# Reading an antibody interface with the cyclin-dependent kinases regulatory subunit

The target is the cyclin-dependent kinases regulatory subunit, a small eukaryotic protein that associates with cell-cycle kinases. Its site combines an exposed face of β-strands, a loop rich in aromatic and charged residues, and a polar stretch near the C-terminus.

Target sequence: MAHKQIYYSDKYFDEYYEYRHVMLPRELSKQVPKTHLMSEEEWRRLGVQQSLGWVHYMIHEPEPHILLFRRPLPKDQQK

Starting antibody Fv: VH: QVQLQQSGPELVKPGASVKISCKASGYIFILSSISWVKQRPGEGPEWIGRIDVLLGIISSTGKFKDKATLTADKSSNTAYIHLSSLTSEDSAVYFCARPHDDQGLAYWGQGTTLTVSS VL: DIQMTQSPASLSASVGEAVTITCRLSENVYNFLAWYQQKQGKSPQLLVYRASSLAEGVPSRFSGSGSGTQFSLKINSLQPEDFGTYYCQHYYRNSSTFGGGTKLEIK

A model of the two together, with the target as the first chain:
Amino acid sequence: MAHKQIYYSDKYFDEYYEYRHVMLPRELSKQVPKTHLMSEEEWRRLGVQQSLGWVHYMIHEPEPHILLFRRPLPKDQQK
Amino acid sequence: QVQLQQSGPELVKPGASVKISCKASGYIFILSSISWVKQRPGEGPEWIGRIDVLLGIISSTGKFKDKATLTADKSSNTAYIHLSSLTSEDSAVYFCARPHDDQGLAYWGQGTTLTVSS
Amino acid sequence: DIQMTQSPASLSASVGEAVTITCRLSENVYNFLAWYQQKQGKSPQLLVYRASSLAEGVPSRFSGSGSGTQFSLKINSLQPEDFGTYYCQHYYRNSSTFGGGTKLEIK
Repeated sequence: MAHKQIYYSDKYFDEYYEYRHVMLPRELSKQVPKTHLMSEEEWRRLGVQQSLGWVHYMIHEPEPHILLFRRPLPKDQQK
Repeated sequence: QVQLQQSGPELVKPGASVKISCKASGYIFILSSISWVKQRPGEGPEWIGRIDVLLGIISSTGKFKDKATLTADKSSNTAYIHLSSLTSEDSAVYFCARPHDDQGLAYWGQGTTLTVSS
Repeated sequence: DIQMTQSPASLSASVGEAVTITCRLSENVYNFLAWYQQKQGKSPQLLVYRASSLAEGVPSRFSGSGSGTQFSLKINSLQPEDFGTYYCQHYYRNSSTFGGGTKLEIK
């Protein structure tokens, strides 16, 4: 629990989206809004670094220090 | 060091079910997926599917959709494959594996031999 | 479904020779392709990922190349420990497939 850096999960997929989750250290997790999903500007301000198009799409209630992201798969990857 | 330790060999009768475990250590379990691979004697490996261990999101081939159920237990750092309605075609070695940095399967369990005997 | 054709199915070569194994796919998988070596009775071992990146500890005599739908694994200056079976694997999106394999025997 007492980790000091931001950790990025491997990606996982369904038919339409790719997904990733990001683990925040304790001091950063205190800055996560409890009432809304973060905009790109908001999560980049926390220090999360990832390419364009990722959307904070759901709050993980049991472990709020884990941020859940997804983005649409490109058209050429959707079969 | 990353280790995936699988449960021991299974000898079962046709029609039964079996659950094979894969205990992970040496990394933060929720940061990587677990894939399962089937290999019959004399044949190449066959990818069954992959589970995201945080949310239980599964990607699998259609061939195994009704045969294999993938689960994970975060509290024990263990992934499972449940194989149902076993036939002789299910006799194989089953591996768990995980990628390194979203790339090829870098870490493999030792394999679990399943023998379905009539 | 993405079809994979790996060739040749078997190959004999002498120590010191170079060999090339190819993998063709029915659809573009970009660089999401890996190569594995498997010894009898053992788990596969990752050799190459992202088409051309060597996995940790893999000797530089191994090299991968290609992109899209055609990929190759080359082994230069073949060593006795290189015999075994080699597999390609794509891991594009939410699916994966292994090639049929190439059994490499050392003369």

Binder residues are marked HC (heavy chain) or LC (light chain), and unmarked residues belong to the target. Numbering runs sequentially along each chain. All structures and outcomes here come from computation, with nothing measured in an experiment.

At the start, HC CDR1 and CDR2 cover strand residues H21, M23, I66 and L68. All three HC loops meet the loop from Y7 to F13, while LC CDR3 reaches F13 and Q77. Each variant is made from, and compared with, the best design so far, called the parent.

## The HC loops around D10 and F13

HC L31 lies against Y7, S9 and M23 and shares a backbone hydrogen bond with D10. HC D102 hydrogen-bonds to D10 and K11, its charge close to that of D10. What follows from HC L31F with HC D102E?

Predicted binding is much weaker, and the complex cannot be modelled reliably. Both side chains grow, so crowding is plausible, but neither replacement can be singled out.

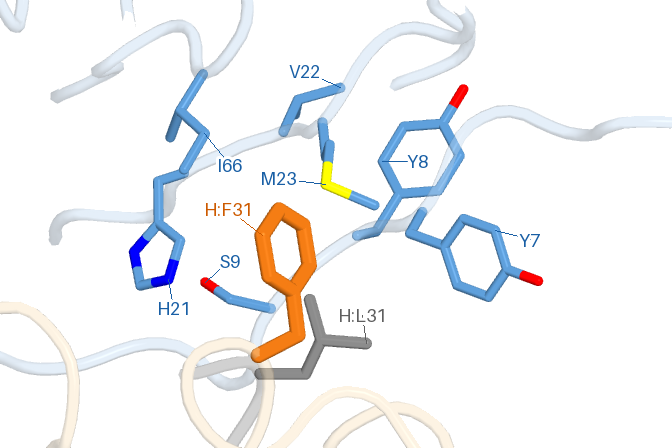
HC L31F is shown with the old side chain in gray, the new one in orange, and target residues including Y7, S9 and M23 in blue. Each close-up shows one of several predicted models, with close polar atoms joined by dashes; some don't hold up in repeat predictions, and the text doesn't count them.

HC S33 only grazes D10, while HC S59 hydrogen-bonds to the backbone of F13. How does HC S33A with HC S59P fare?

The pair greatly weakens predicted binding and leaves the antibody's placement uncertain. Proline lacks serine's hydroxyl and restricts the backbone, which may disturb HC CDR2, though the alanine could also contribute.

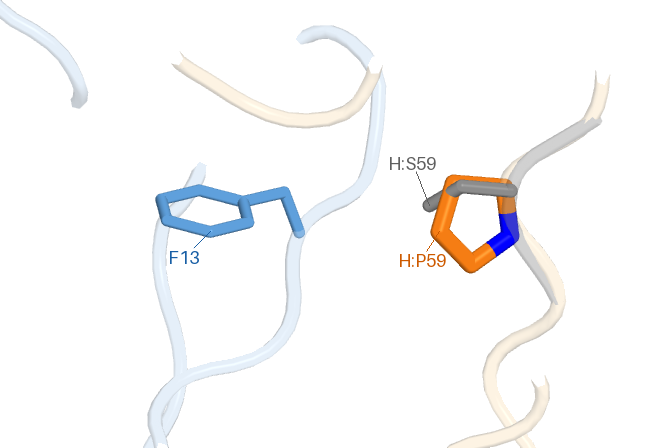
HC S59P is laid onto the parent's pose beside F13.

HC H100 has no consistent contact with the target. What does HC H100K do?

Predicted binding is weaker. The lysine hardly reaches D10, although HC R98 gains a salt bridge there, HC I28 meets M23 and HC L55 meets H60. Hydrogen bonds from HC I30 to H21 and HC S59 to F13 disappear, as does HC I57 packing against Y12. A residue outside the contact surface can apparently shift the fit of the others.

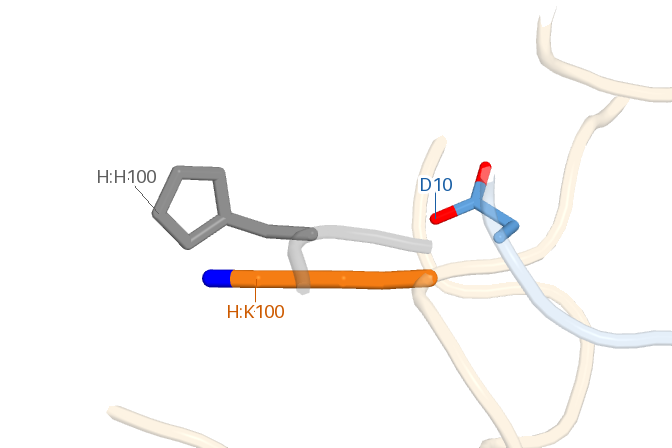
HC H100K is shown with D10.

## HC CDR2 on the strands and the LC near Q77

HC L55 rests on L68, and LC R93 on Q77. What happens when both turn aromatic, through HC L55F and LC R93Y?

This variant is predicted to bind more weakly. The phenylalanine adds contact with H60, the tyrosine adds F13 and L73, and the HC S33 backbone bonds to D10. However, the HC K74 salt bridge with E63 and the HC S59 bond to F13 are lost. The extra packing may not repay those polar contacts.

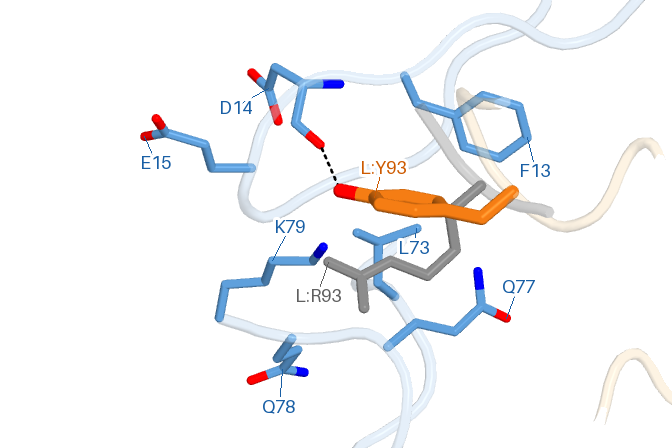
LC R93Y appears among target residues including F13, L73 and Q77.

LC Y92 also lies against Q77. What is the effect of removing its hydroxyl with LC Y92F?

Predicted binding weakens. The ring now only brushes Q77, both HC S59 and LC N94 lose their contacts with F13, and HC D101 comes near the like-charged D10. In this parent, the hydroxyl may help position the loop.

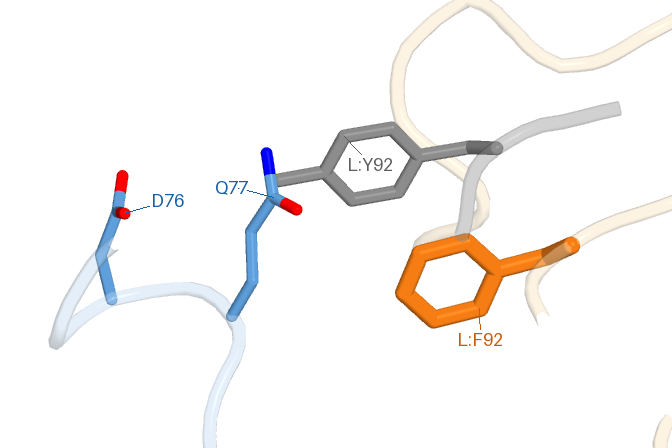
LC Y92F is shown beside D76 and Q77.

HC L54 covers H21 and I66, HC L55 covers L68, and LC R93 touches Q77. What comes of HC L54S, HC L55S and LC R93S together?

Binding is predicted to be far weaker, with no dependable arrangement of the complex. Small polar serines probably cover the hydrophobic strand face poorly, although the LC replacement may share the cost.

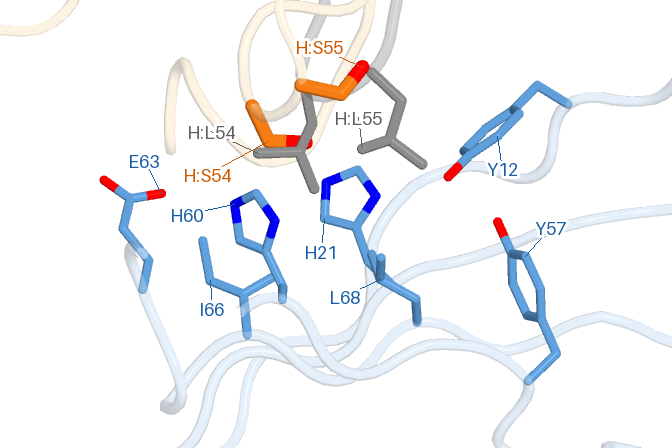
HC L54S and HC L55S are shown with target residues including H21, I66 and L68.

HC P99 skims D10, LC F32 makes no lasting contact, and LC N94 sits against F13. How do HC P99R, LC F32W and LC N94T change things?

Predicted binding is stronger, and all three replacements pass into the new parent. The tryptophan lies against D76 and Q77 and hydrogen-bonds to the D76 backbone, something a phenylalanine side chain cannot do. The threonine meets D14, while the arginine only grazes D10 and F13.

The HC also settles differently. HC D52 bonds to H21, HC I30 meets E63 and HC L31 meets I66, while hydrogen bonds from HC I30, HC S32 and HC S59 are lost. The tryptophan is a tempting explanation, but the gain belongs to the set.

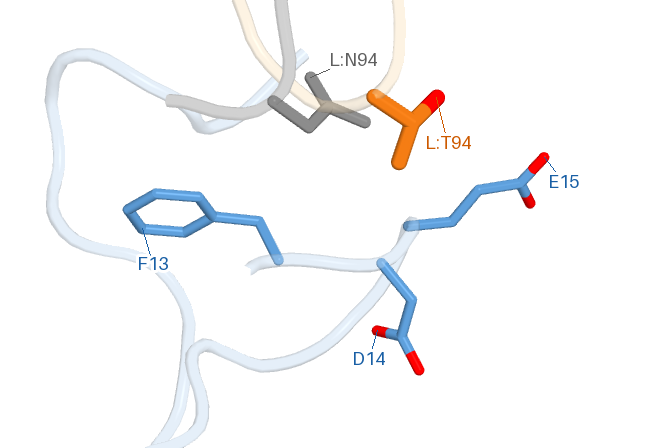
LC N94T is shown with F13, D14 and E15.

## The H21 and H60 surface and the D76 edge

In this parent, HC L54 contacts H21, H60, E63 and I66, HC L55 contacts H21, H60 and L68, and LC R50 forms a salt bridge with D76. What do HC L54R, HC L55N and LC R50S bring?

They bring much weaker predicted binding and no trustworthy model of the complex. Losing two hydrophobic side chains along with a salt bridge probably undermines both sides of the interface.

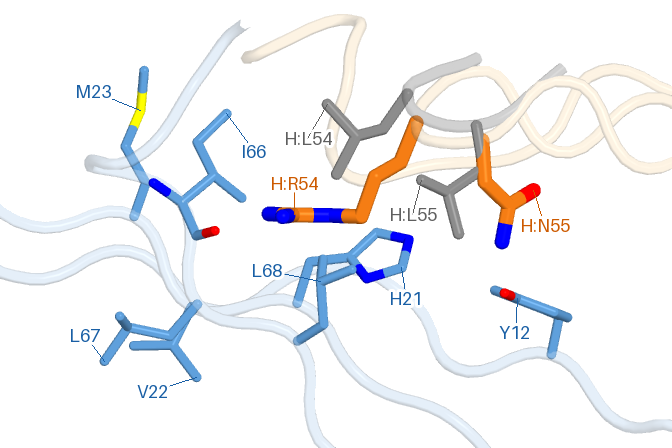
HC L54R and HC L55N are laid onto the parent's pose near H21, I66 and L68.

LC Y30 leans on D76. How does LC Y30N compare?

Its predicted binding is weaker. The asparagine hydrogen-bonds to the D76 backbone, but LC W32 gives up D76 while gaining F13, and LC R50 loses its salt bridge. One new bond seems a poor trade for the existing contacts around D76.

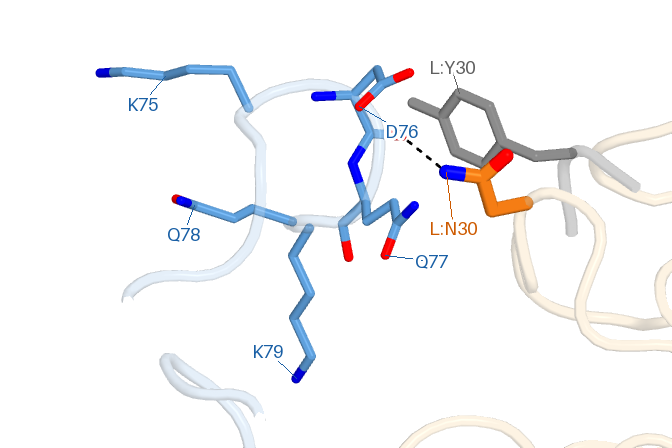
LC Y30N is shown with the target stretch from K75 to K79.

HC L54 sits among H21, H60, E63 and I66, whereas LC N28 has no regular target partner. What is the result of HC L54P with LC N28S?

Predicted binding becomes far weaker, and the new contacts cannot be assigned. The proline is the likelier cause, since it removes a well-packed leucine and constrains the loop, but it is not tested alone.

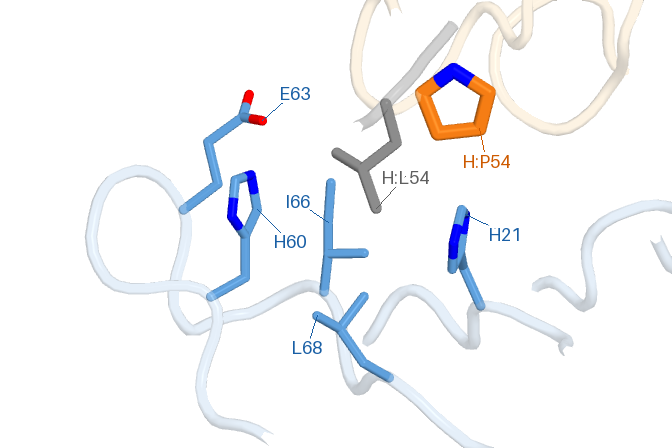
HC L54P is shown with H21, H60, E63, I66 and L68.

HC L55 touches H21, H60 and L68, LC Y30 rests on D76, and LC N31 just reaches D76. What about HC L55V, LC Y30R and LC N31Q?

The combination has much weaker predicted binding, and no clear binding geometry emerges. Valine may be too short to stand in for leucine, or the LC replacements may upset the D76 edge. Placing arginine near an acid evidently does not guarantee a gain.

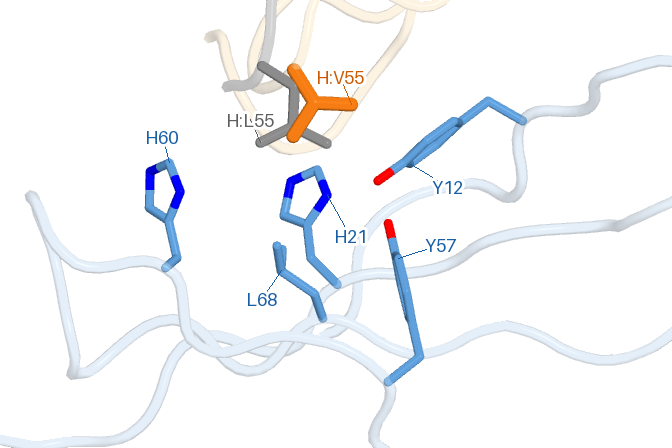
HC L55V appears with target residues including H21, H60 and L68.

What happens if HC L54, with its contacts to H21, H60, E63 and I66, is changed alone by HC L54T?

Predicted binding is far weaker. Threonine keeps H21 and I66 and makes a backbone hydrogen bond to H60, but no longer packs against H60 or E63. Among other shifts, HC D52 leaves Y12 and LC W32 leaves D76. This single replacement suggests that leucine's reach and hydrophobicity matter here, in keeping with the variants carrying serine, arginine or proline.

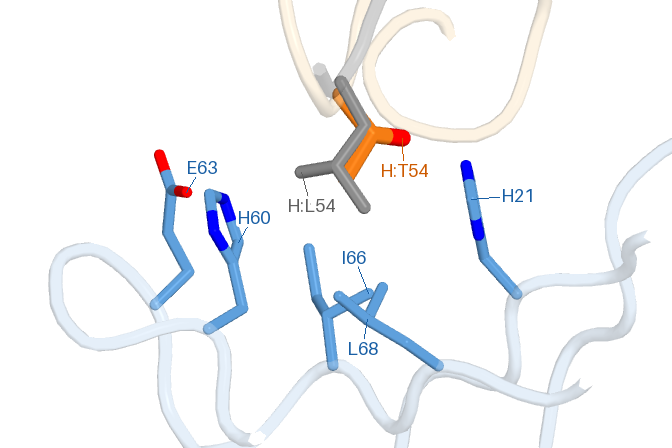
HC L54T is shown with H21, H60, E63, I66 and L68.

## LC CDR3 and the loop from Y7 to E15

LC Y92 still lies against Q77, now in a parent carrying LC W32 and LC T94. What does LC Y92F do in this setting?

Predicted binding is essentially unchanged, so the parent stays. Phenylalanine keeps the Q77 contact. LC W32 trades D76 for F13, LC Y30 gains Q77, and HC D101 moves its charge away from D10 and forms a backbone bond with K11. These shifts may cancel, and the hydroxyl's value appears to depend on its surroundings.

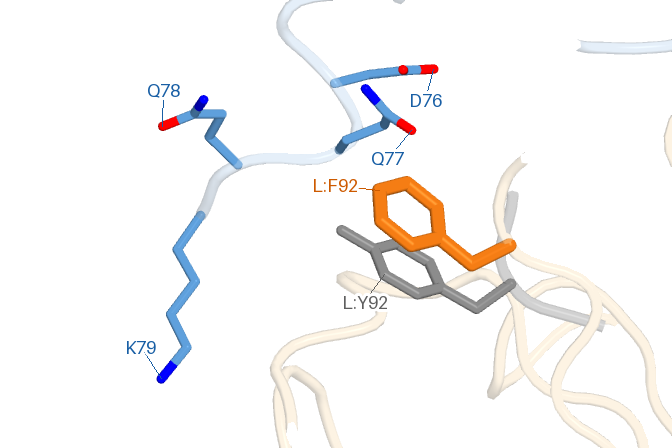
LC Y92F is shown with D76, Q77, Q78 and K79.

HC S33 makes only glancing contact with D10 and Y12. How does HC S33V fare?

It strengthens predicted binding and is carried forward. Valine packs against both residues, and its backbone hydrogen-bonds to D10. F13 also gains a backbone bond from HC R50 and packing from LC W32. The slightly larger, nonpolar side chain probably fills space that serine leaves open.

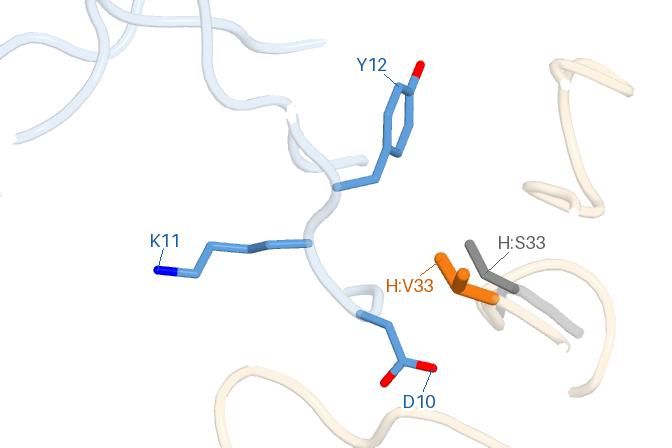
HC S33V is shown with D10, K11 and Y12.

LC T94 rests against D14. What follows from restoring the original residue with LC T94N?

Predicted binding stays about level, and the parent keeps threonine. Asparagine retains D14 and adds packing and a hydrogen bond with E15, so the contacts alone do not explain the tie. Exposed polar groups may bond just as well to water.

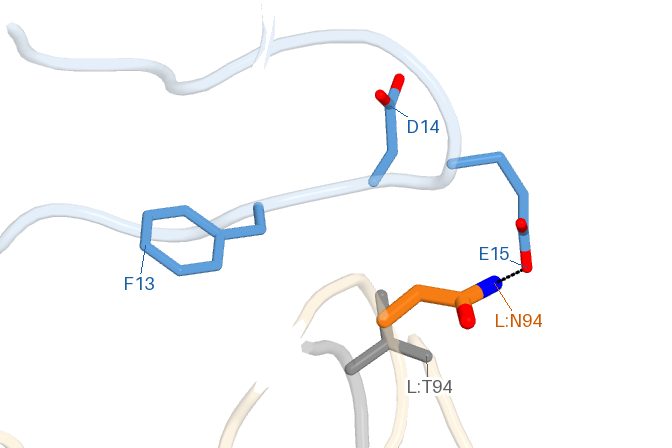
LC T94N is shown with F13, D14 and E15.

HC L31 is now surrounded by Y7, S9, M23 and I66, and keeps its backbone bond with D10. What does HC L31Y do?

Much weaker binding is predicted, with no reliable placement on the target. Together with the earlier phenylalanine variant, this suggests a pocket that fits leucine but cannot take an aromatic ring.

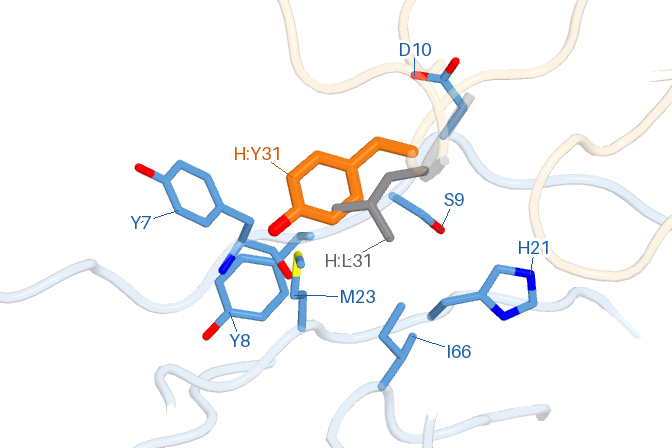
HC L31Y is laid onto the parent's pose among residues including Y7, S9, M23 and I66.

HC D101 lightly brushes S9, D10 and K11, and LC Y92 has no steady contact in this parent. What comes of HC D101S with LC Y92F?

Predicted binding is stronger, and both replacements are kept. The serine's backbone hydrogen-bonds to D10 and to the K11 backbone. The phenylalanine packs against Q77, which also gains packing from LC Y30 and a hydrogen bond from LC W32, while LC Y30 bonds to the D76 backbone. Removing a negative charge near D10 plausibly helps, but neither replacement is tested alone in this parent.

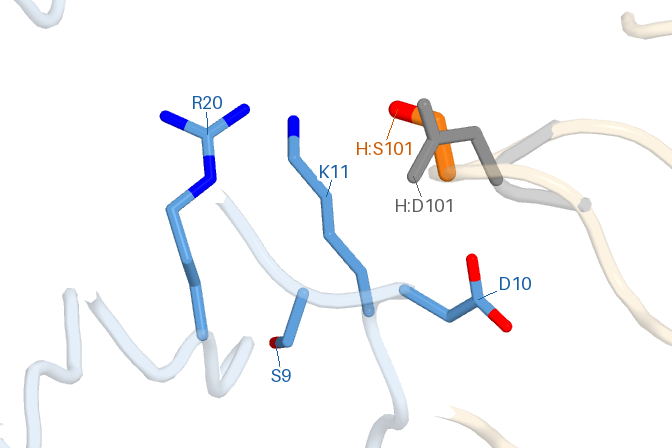
HC D101S is shown with S9, D10, K11 and R20.

## The whole interface

The best design carries HC S33V, HC P99R, HC D101S, LC F32W, LC Y92F and LC N94T. Its predicted binding is far stronger than that of the starting antibody, and its interface is modelled with confidence.

Final sequence: VH: QVQLQQSGPELVKPGASVKISCKASGYIFILSVISWVKQRPGEGPEWIGRIDVLLGIISSTGKFKDKATLTADKSSNTAYIHLSSLTSEDSAVYFCARRHSDQGLAYWGQGTTLTVSS VL: DIQMTQSPASLSASVGEAVTITCRLSENVYNWLAWYQQKQGKSPQLLVYRASSLAEGVPSRFSGSGSGTQFSLKINSLQPEDFGTYYCQHYFRTSSTFGGGTKLEIK

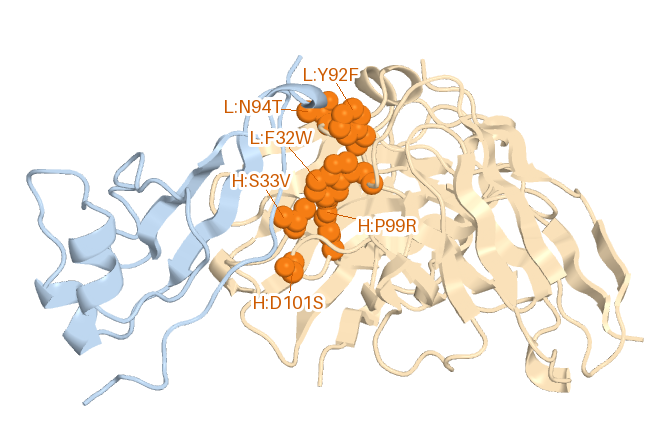
The final complex is shown with the target in pale blue, the binder in pale orange, and side chains that differ from the start as orange spheres.

On the strand face, the predictions favor keeping HC L31, HC L54 and HC L55, which together cover H21, M23, I66 and L68. Single replacements support the first two directly, while HC L55 is only ever changed in combination. HC D52 and HC K74 border this patch with polar contacts to H21 and E63.

Around D10, they favor a compact hydrophobic side chain at HC position 33 and backbone hydrogen bonds to the target loop. The best design also has neutral HC S101 and a salt bridge from HC R98. At D76 and Q77, the favored arrangement is aromatic, with LC Y30, LC W32 and LC F92, though the last depends on context. LC position 94 accepts either threonine or asparagine.

The predictions argue against aromatic rings at HC position 31, short or polar substitutes for the HC CDR2 leucines, lysine at HC position 100, asparagine at LC position 30 and, less directly, proline in HC CDR2. Above all, they favor adding close contacts around the leucine patch while leaving that patch intact.